# A nanobody against ribosomal protein uL14

The site on large ribosomal subunit protein uL14 from Methanococcus maripaludis poses a mixed chemical problem. Its strands present hydrophobic side chains, while the loops around them carry charges and amides. A binder has to cover the greasy part without stranding polar groups away from water.

Target: MKGLGSNIVRSLPNGARLVCADNTGAKELEVIAVKNYVGTVRRLPAGGVGHMVFVSVKKGTPEMRKQVLPAIIIRQKKEYRRADGTRVKFEDNAAVIVTPEGTPKGSEIKGPVSKEAAERWPGVSRLAKIIH

Starting nanobody: QVQLVETGGGLVQPGGSLRLSCTASGFLSREDFMTWYRQAPGKQRELVAVINGSDSYRNYTDSVRGRFTISRDNTKNMVYLQMNSLKPEDTAVYYCNVLGNPSWGQGTQVTVSS

Backbone model:
């Protein structure tokens, strides 16, 4: 089986706000750390669907707020192209909180999950109700 | 797949210091986040510190902020955790990893005891 051929546009830099699409009690997340690029002077580090990033919980229950946790981006507003020529975008930027291994901490994911996130992260795929 | 080897643990008195080292075997992207976690007996593994590939971002759990320092040497594929002012509650097995890597090393035992 070939790997995914999607050309993800990385549109979610440090400081970007994400909807938390799980039921952990977190509501809004801020990207605080993404992979850095070596050798790219004019490009900021940014994430996209299927990427694991560190986030800070900005809104949610008291026990969730201010935590720094790994999360997987499951939706992005910025359009990207798949290998078959299909162009995809979502209505929001969203992520789910995971363990460092990529296992969701919540038991439920709200809304669609990008194909890219579901194929890369089995734990996310198992909880996804709709995969686009 | 990245394999991690943690070293530098040991027995130390309260207030003492240790420096942990993490060596990655295989190719590690200089763009990857390196992390330190720890697991005390009967507790879940918890994040201790994180550093990004360019060393432009470091973060720590509140209980170690100001006492521990994470650093990295990208030319040697090494990550370090300098632990100062150690307390008995820092006693744990310490693990390093790359964010998203499912495989863990054996860890290195840190014991803080008088």
């Amino acid at each position: 089986m070939k790997g995914l051929g999607s050309n993800i546009v990385r549109s979610l830099p440090n400081g970007a706000r994400l909807v938390c699409a799980d039921n952990t009690g977190a509501k809004e997340l801020e990207v605080i750390a993404v992979k850095n690029y070596v050798g790219t002077v004019r490009r900021l580090p940014a994430g996209g669907v299927g990427h694991m990033v560190f986030v800070s919980v900005k809104k949610g229950t008291p026990e969730m707020r201010k935590q720094v946790l790994p999360a997987i981006i499951i939706r992005q507003k910025k359009e990207y192209r798949r290998a078959d020529g299909t162009r995809v975008k979502f209505e929001d930027n969203a992520a789910v909180i995971v363990t460092p291994e990529g296992t969701p901490k919540g038991s439920e994911i709200k809304g669609p999950v990008s194909k890219e996130a579901a194929e890369r992260w089995p734990g996310v795929s198992r909880l996804a109700k709709i995969i686009h | 797949q990245v394999q991690l080897v943690e070293t530098g643990g040991g027995l130390v008195q309260p207030g003492g210091s240790l420096r942990l080292s993490c060596t990655a075997s295989g190719f590690l992207s200089r763009e990857d986040f390196m992390t330190w976690y720890r697991q005390a007996p009967g507790k879940q593994r918890e994040l201790v510190a994180v550093i990004n590939g360019s060393d432009s971002y470091r973060n720590y759990t509140d209980s170690v902020r100001g006492r521990f320092t994470i650093s990295r040497d990208n030319t040697k594929n090494m990550v370090y955790l300098q632990m100062n002012s150690l307390k008995p509650e820092d006693t744990a097995v310490y693990y390093c990893n790359v964010l998203g890597n499912p495989s863990w090393g054996q860890g290195t035992q840190v014991t803080v005891s008088s």

Numbering runs sequentially along each chain, without an antibody scheme. All structures and outcomes are computed rather than measured, with each effect coming from a comparison of predicted interfaces. Every variant is made from, and compared with, the parent sequence, meaning the best design so far.

At the start, binder F33, T35, L47, V50 and L99 gather on target F54. Binder Y37 and W104 rest on target P100, and binder R45 forms a salt bridge with target E101.

## CDR3 and its neighbours

Provided T35G/Y57F/L99V is present, the binder's hold on the target is predicted to loosen. In the parent sequence, binder T35 touches target F54, Y57 covers target I32 and A33, and L99 lies against target M52, F54 and P70. All three side chains shrink, which may leave the hydrophobic patch underfilled, but the variant has no reliable placement in which to check this.

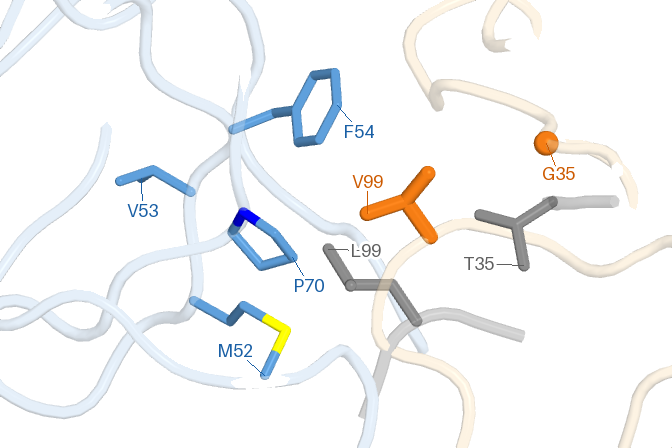
L99V and T35G near target M52, F54 and P70, with old side chains in gray, new ones in orange and target residues in blue. Each close-up shows one of several predicted models, with close polar atoms joined by dashes; the discussion ignores those that don't recur across predictions.

For D32E/G53D/G100V, the prediction is a regression from the parent sequence. Binder D32 only grazes target K35 and G53 has no lasting contact, but G100 makes a backbone hydrogen bond with target P100. Replacing glycines restricts the shapes a loop can take, a possible cost here, though the variant's binding geometry is uncertain.

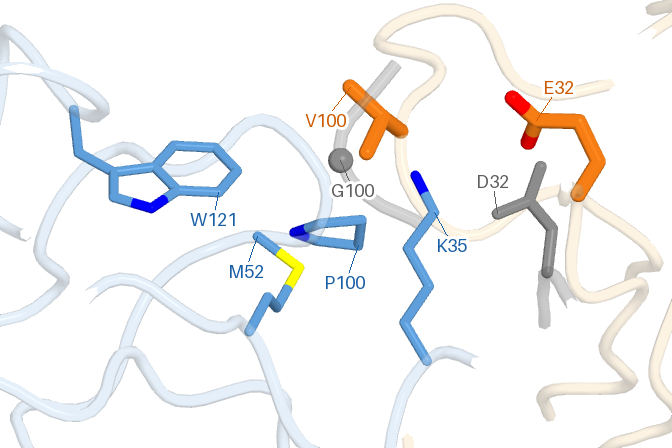
G100V and D32E near target K35, M52 and P100.

Predicted binding with N59R/G100D/N101Y worsens. Binder N59 originally brushes target I32 and V68, and N101 brushes target P100. Both grow, while the hydrogen-bonding G100 gains a charge. No dependable complex emerges, so the cause stays open.

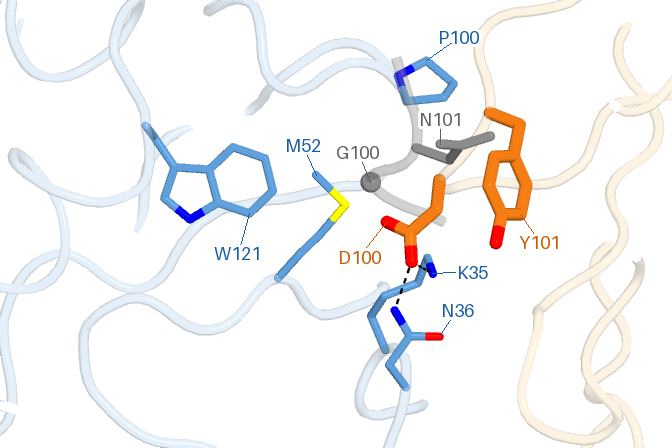
G100D and N101Y near target K35, M52 and P100.

With T35N/Y57F/L99Y in place, the hold is expected to weaken. Binder Y57 loses its hydroxyl, and beside target F54 an amide replaces T35 and a bulky ring replaces L99. These may fit the patch poorly, but the placement is too uncertain to tell. The starting design remains the parent sequence.

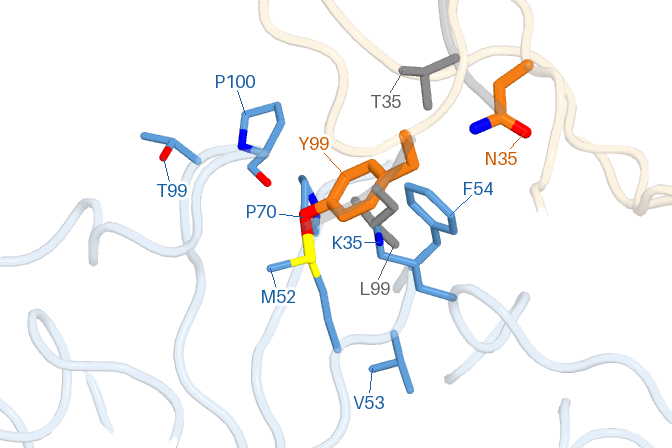
L99Y and T35N near target M52, F54 and P70.

## The loops around target A33 and F54

E31D/F33V/Y57K gives a predicted improvement on the parent sequence. Binder D31 keeps the contact with target N36 but drops target Y37. V33 still touches target K35 and F54, without reaching A33 as phenylalanine does, and K57 gives up the tyrosine's contacts with target I32 and A33.

The nanobody shifts: its N52 now meets target A33, while L99 leaves target P70 and G100 loses its bond to target P100. Removing two aromatic rings may let it settle differently, though no single mutation can be credited. This variant becomes the parent sequence.

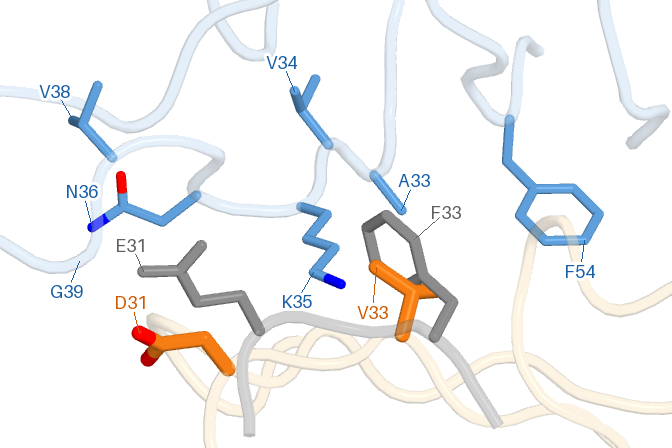
F33V and E31D near target A33, K35, N36 and F54.

Binding with D55E/L99S is predicted to worsen. Binder L99 now spans target M52, V53 and F54, whereas the small, polar serine reaches only F54. E55 also loses the aspartate's faint contact with target N14. The reduced hydrophobic cover seems the likelier cause.

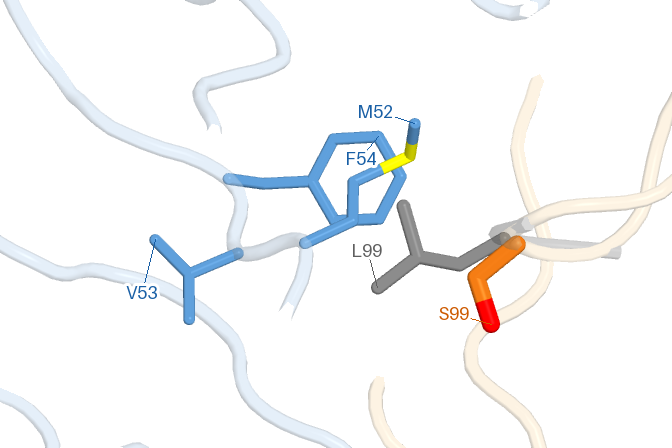
L99S near target M52, V53 and F54.

Provided S54G/L99M is present, the modelled hold tightens. Binder M99 retains target M52, V53 and F54 and extends to V34 and K35, plausibly because its unbranched chain can follow the surface. G54 gives up only the serine's light touch on target P45.

Elsewhere, binder N52 gains a hydrogen bond to the backbone of target I32. Two framework contacts also appear: binder L47 against target L69, and a backbone hydrogen bond between binder D62 and target K66. Both mutations are carried forward.

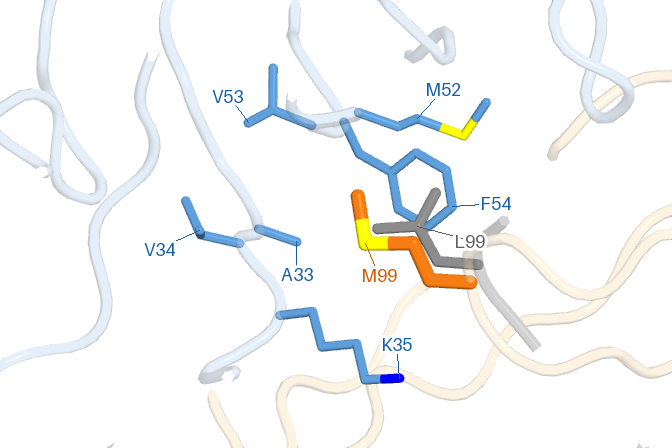
L99M near target V34, K35, M52, V53 and F54.

## CDR1, CDR2 and the target's strand faces

D31T/T35I marks a large predicted regression from the parent sequence. Binder T31 scarcely reaches target N36, which D31 lies against. I35 still touches target F54, yet the framework contacts with target L69 and K66 disappear. The larger isoleucine may disturb how the nanobody sits, although the lost charge at position 31 could also matter.

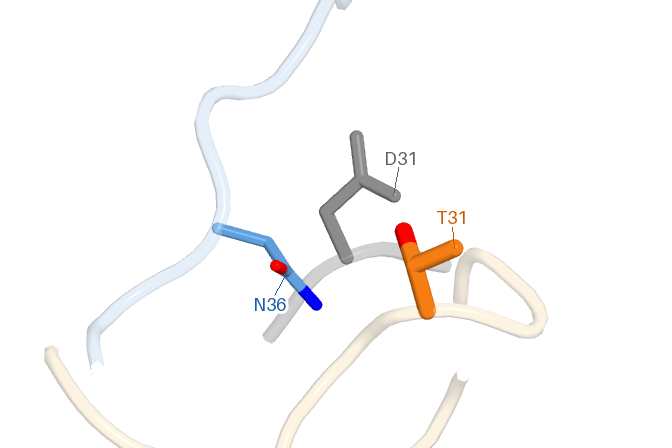
D31T near target N36.

Computed binding with N52I/D55E/G100L worsens sharply. Binder I52 touches target I32, but cannot make the asparagine's side-chain hydrogen bond and no longer meets target A33. E55 loses a marginal contact with target N14, and L100, like the glycine, finds no steady partner. The nanobody moves, bringing its N59 onto target V68 and losing the framework contacts with target L69 and K66.

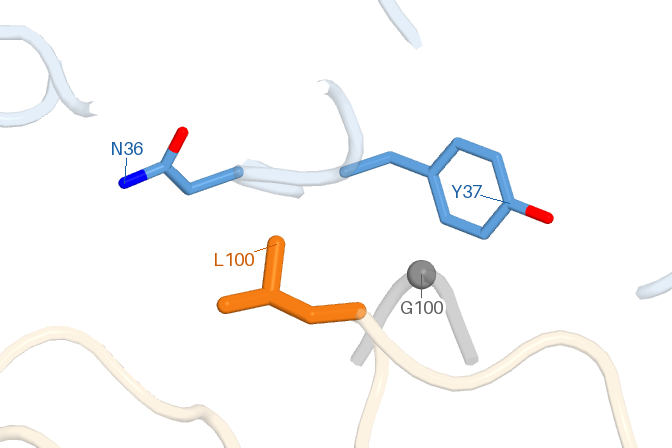
G100L near target N36 and Y37, with the old binder laid onto the new pose.

With D31N/V33L/N52M present, the hold is predicted to loosen greatly. Binder L33 adds target V34 and K35 to the valine's contacts with A33 and F54. However, N31 only skims target N36 and Y37, and M52 keeps target A33 without the bond to I32. The framework again releases target L69 and K66. Wider packing apparently does not make up for these losses.

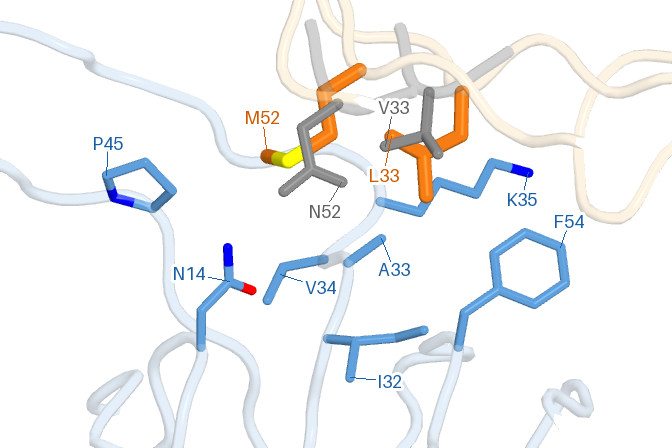
V33L and N52M near target I32, A33, V34, K35 and F54.

D31E/T35I/G100D comes out as a computed step down from the parent sequence. Binder E31 keeps target N36, I35 keeps target F54, and D100 forms new salt bridges with target K35 and R120. The framework contacts with target L69 and K66 are lost, however. Exposed salt bridges often yield little because water competes for the charges, which may explain their failure to compensate.

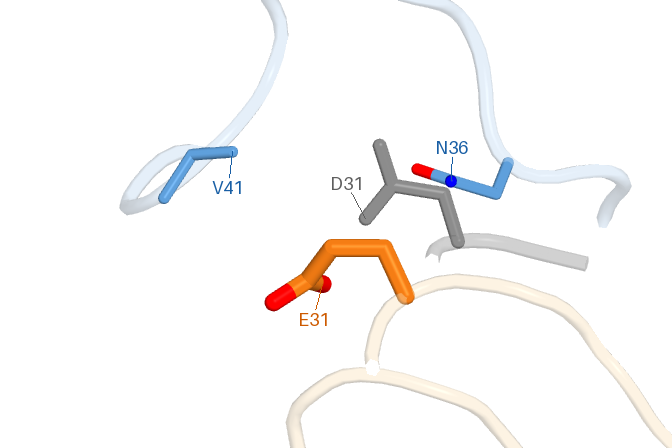
D31E near target N36 and V41.

Binding with T35S/N52I is expected to worsen considerably. Without threonine's methyl group, binder S35 hardly meets target F54. I52 touches target A33 but forfeits the hydrogen bond to I32. Binder W104 gains a contact with target E101, while those with target L69 and K66 go. Either mutation could be responsible.

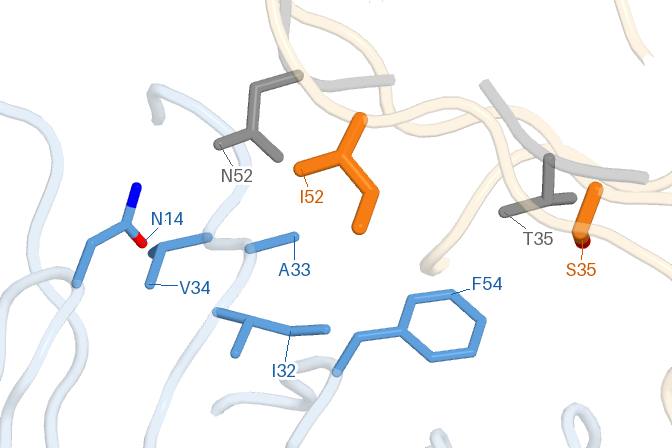
N52I and T35S near target I32, A33 and F54.

Provided T35I/D55N is present, the predicted hold becomes much looser. Local contacts do not explain this: binder I35 still meets target F54, and N55 grazes target N14 as the aspartate does. As in the other T35I variants, the framework loses target L69 and K66. That casts suspicion on isoleucine, though it is never tested alone.

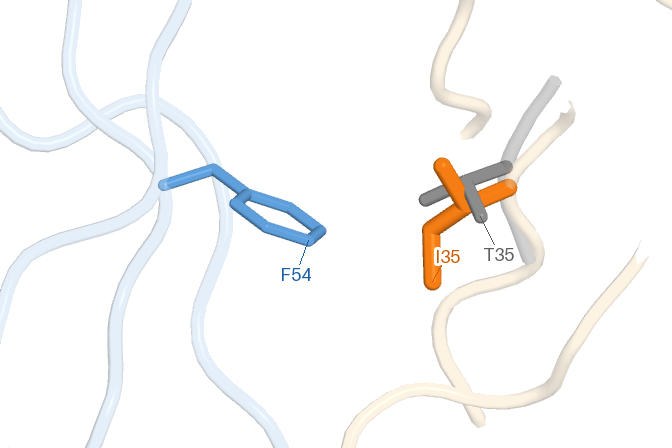
T35I near target F54.

For L28I/N52E/M99P, the prediction is a steep regression from the parent sequence. Binder position 28 has no steady contact either way. E52 stays on target A33 and trades the bond to I32 for hydrogen bonds with target N14 and the V34 backbone. P99 keeps target M52 and F54 but loses V34, K35 and V53. Binder V33 also leaves target A33, while W104 gains target E101. Proline's short, rigid ring probably covers too little of the patch and may reshape CDR3.

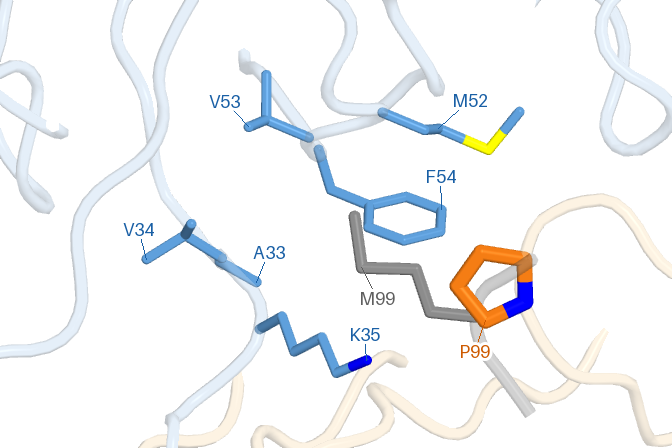
M99P near target V34, K35, M52, V53 and F54.

Predicted binding with N52R/S56G improves. Binder R52 preserves both the hydrogen bond to the target's I32 backbone and the contact with A33, and also reaches target N14. Arginine's long chain and hydrogen-bond donors seem well suited to this partly polar edge. Position 56 has no steady contact before or after, though glycine could help the loop adjust. Binder R65 gains a hydrogen bond to the target's K66 backbone, and M99 extends to target A33. The pair enters the parent sequence.

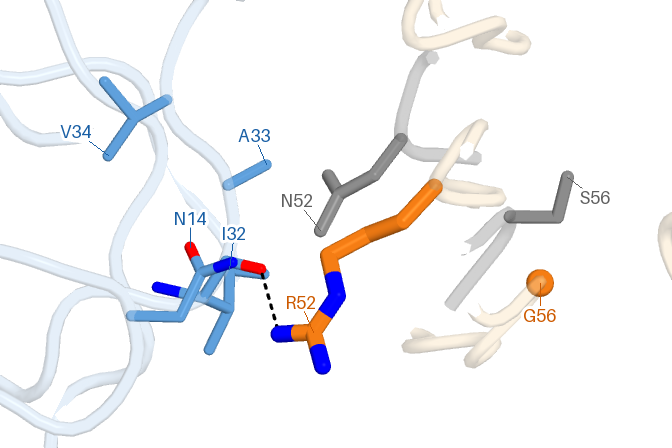
N52R and S56G near target N14, I32 and A33.

With T35D/R52G/N59T in place, the modelled hold loosens. Binder G52 loses all of the arginine's contacts. T59 stays on target I32, and D35 stays on target F54, where a charge is probably costly. The nanobody shifts, and its D32, V33 and D55 gain a salt bridge with target K35, packing on V34 and a hydrogen bond to N14, respectively. Binder L47 leaves target L69, and D62 leaves target K66. The variant is not retained.

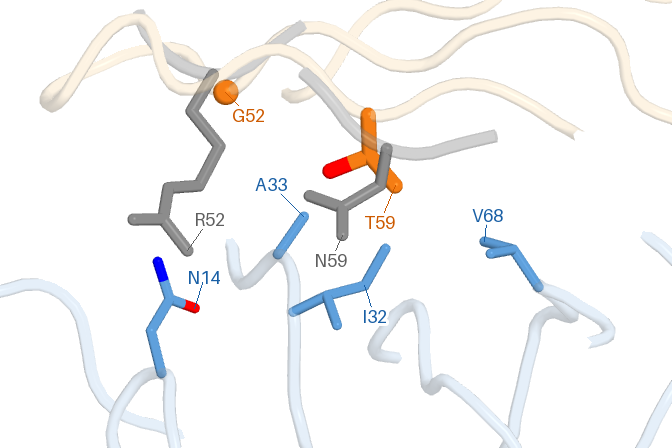
R52G and N59T near target N14, I32, A33 and V68.

## The whole interface

The best design carries E31D/F33V/N52R/S54G/S56G/Y57K/L99M. It is predicted to bind far better than the start, and its interface is modelled with confidence.

Final nanobody: QVQLVETGGGLVQPGGSLRLSCTASGFLSRDDVMTWYRQAPGKQRELVAVIRGGDGKRNYTDSVRGRFTISRDNTKNMVYLQMNSLKPEDTAVYYCNVMGNPSWGQGTQVTVSS

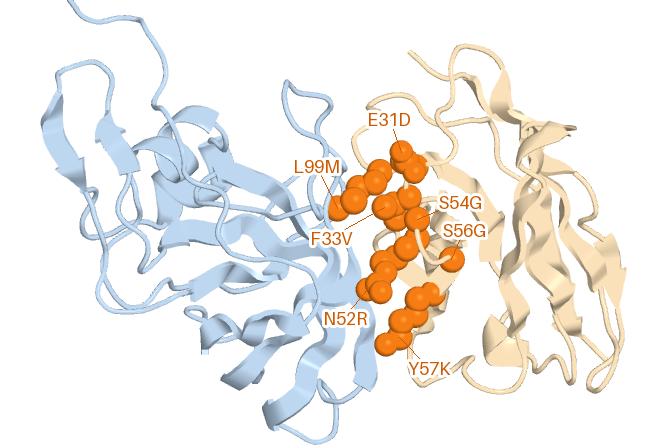
The final complex, with the target in pale blue, the binder in pale orange and side chains that differ from the start as orange spheres.

The predictions favor a close hydrophobic fit around target F54, supplied by binder V33, T35, L47, V50 and M99. Position 99 does best with a long, flexible, nonpolar side chain. Position 35 seems to suit threonine, since every variant with a smaller, larger or more polar replacement fares worse, although other mutations always accompany it.

At the rim, they favor a hydrogen-bond donor at binder position 52 that reaches the target's I32 backbone, preferably arginine. Binder D31 supplies a short acid that touches target N36 and, in the final model, pairs with target R42.

The framework also carries the interface. Binder L47 covers target V68, L69 and P70, while T61 bonds to the target's V68 backbone, and D62 and R65 to that of K66. Binder Y37 and W104 rest on target P100, and R45 pairs with target E101.

The predictions argue against hydrophobic residues at binder position 52, serine or proline at 99, and replacing G100, though these all come from combined mutations. They also disfavor local gains that cost the framework its contacts with target L69 and K66.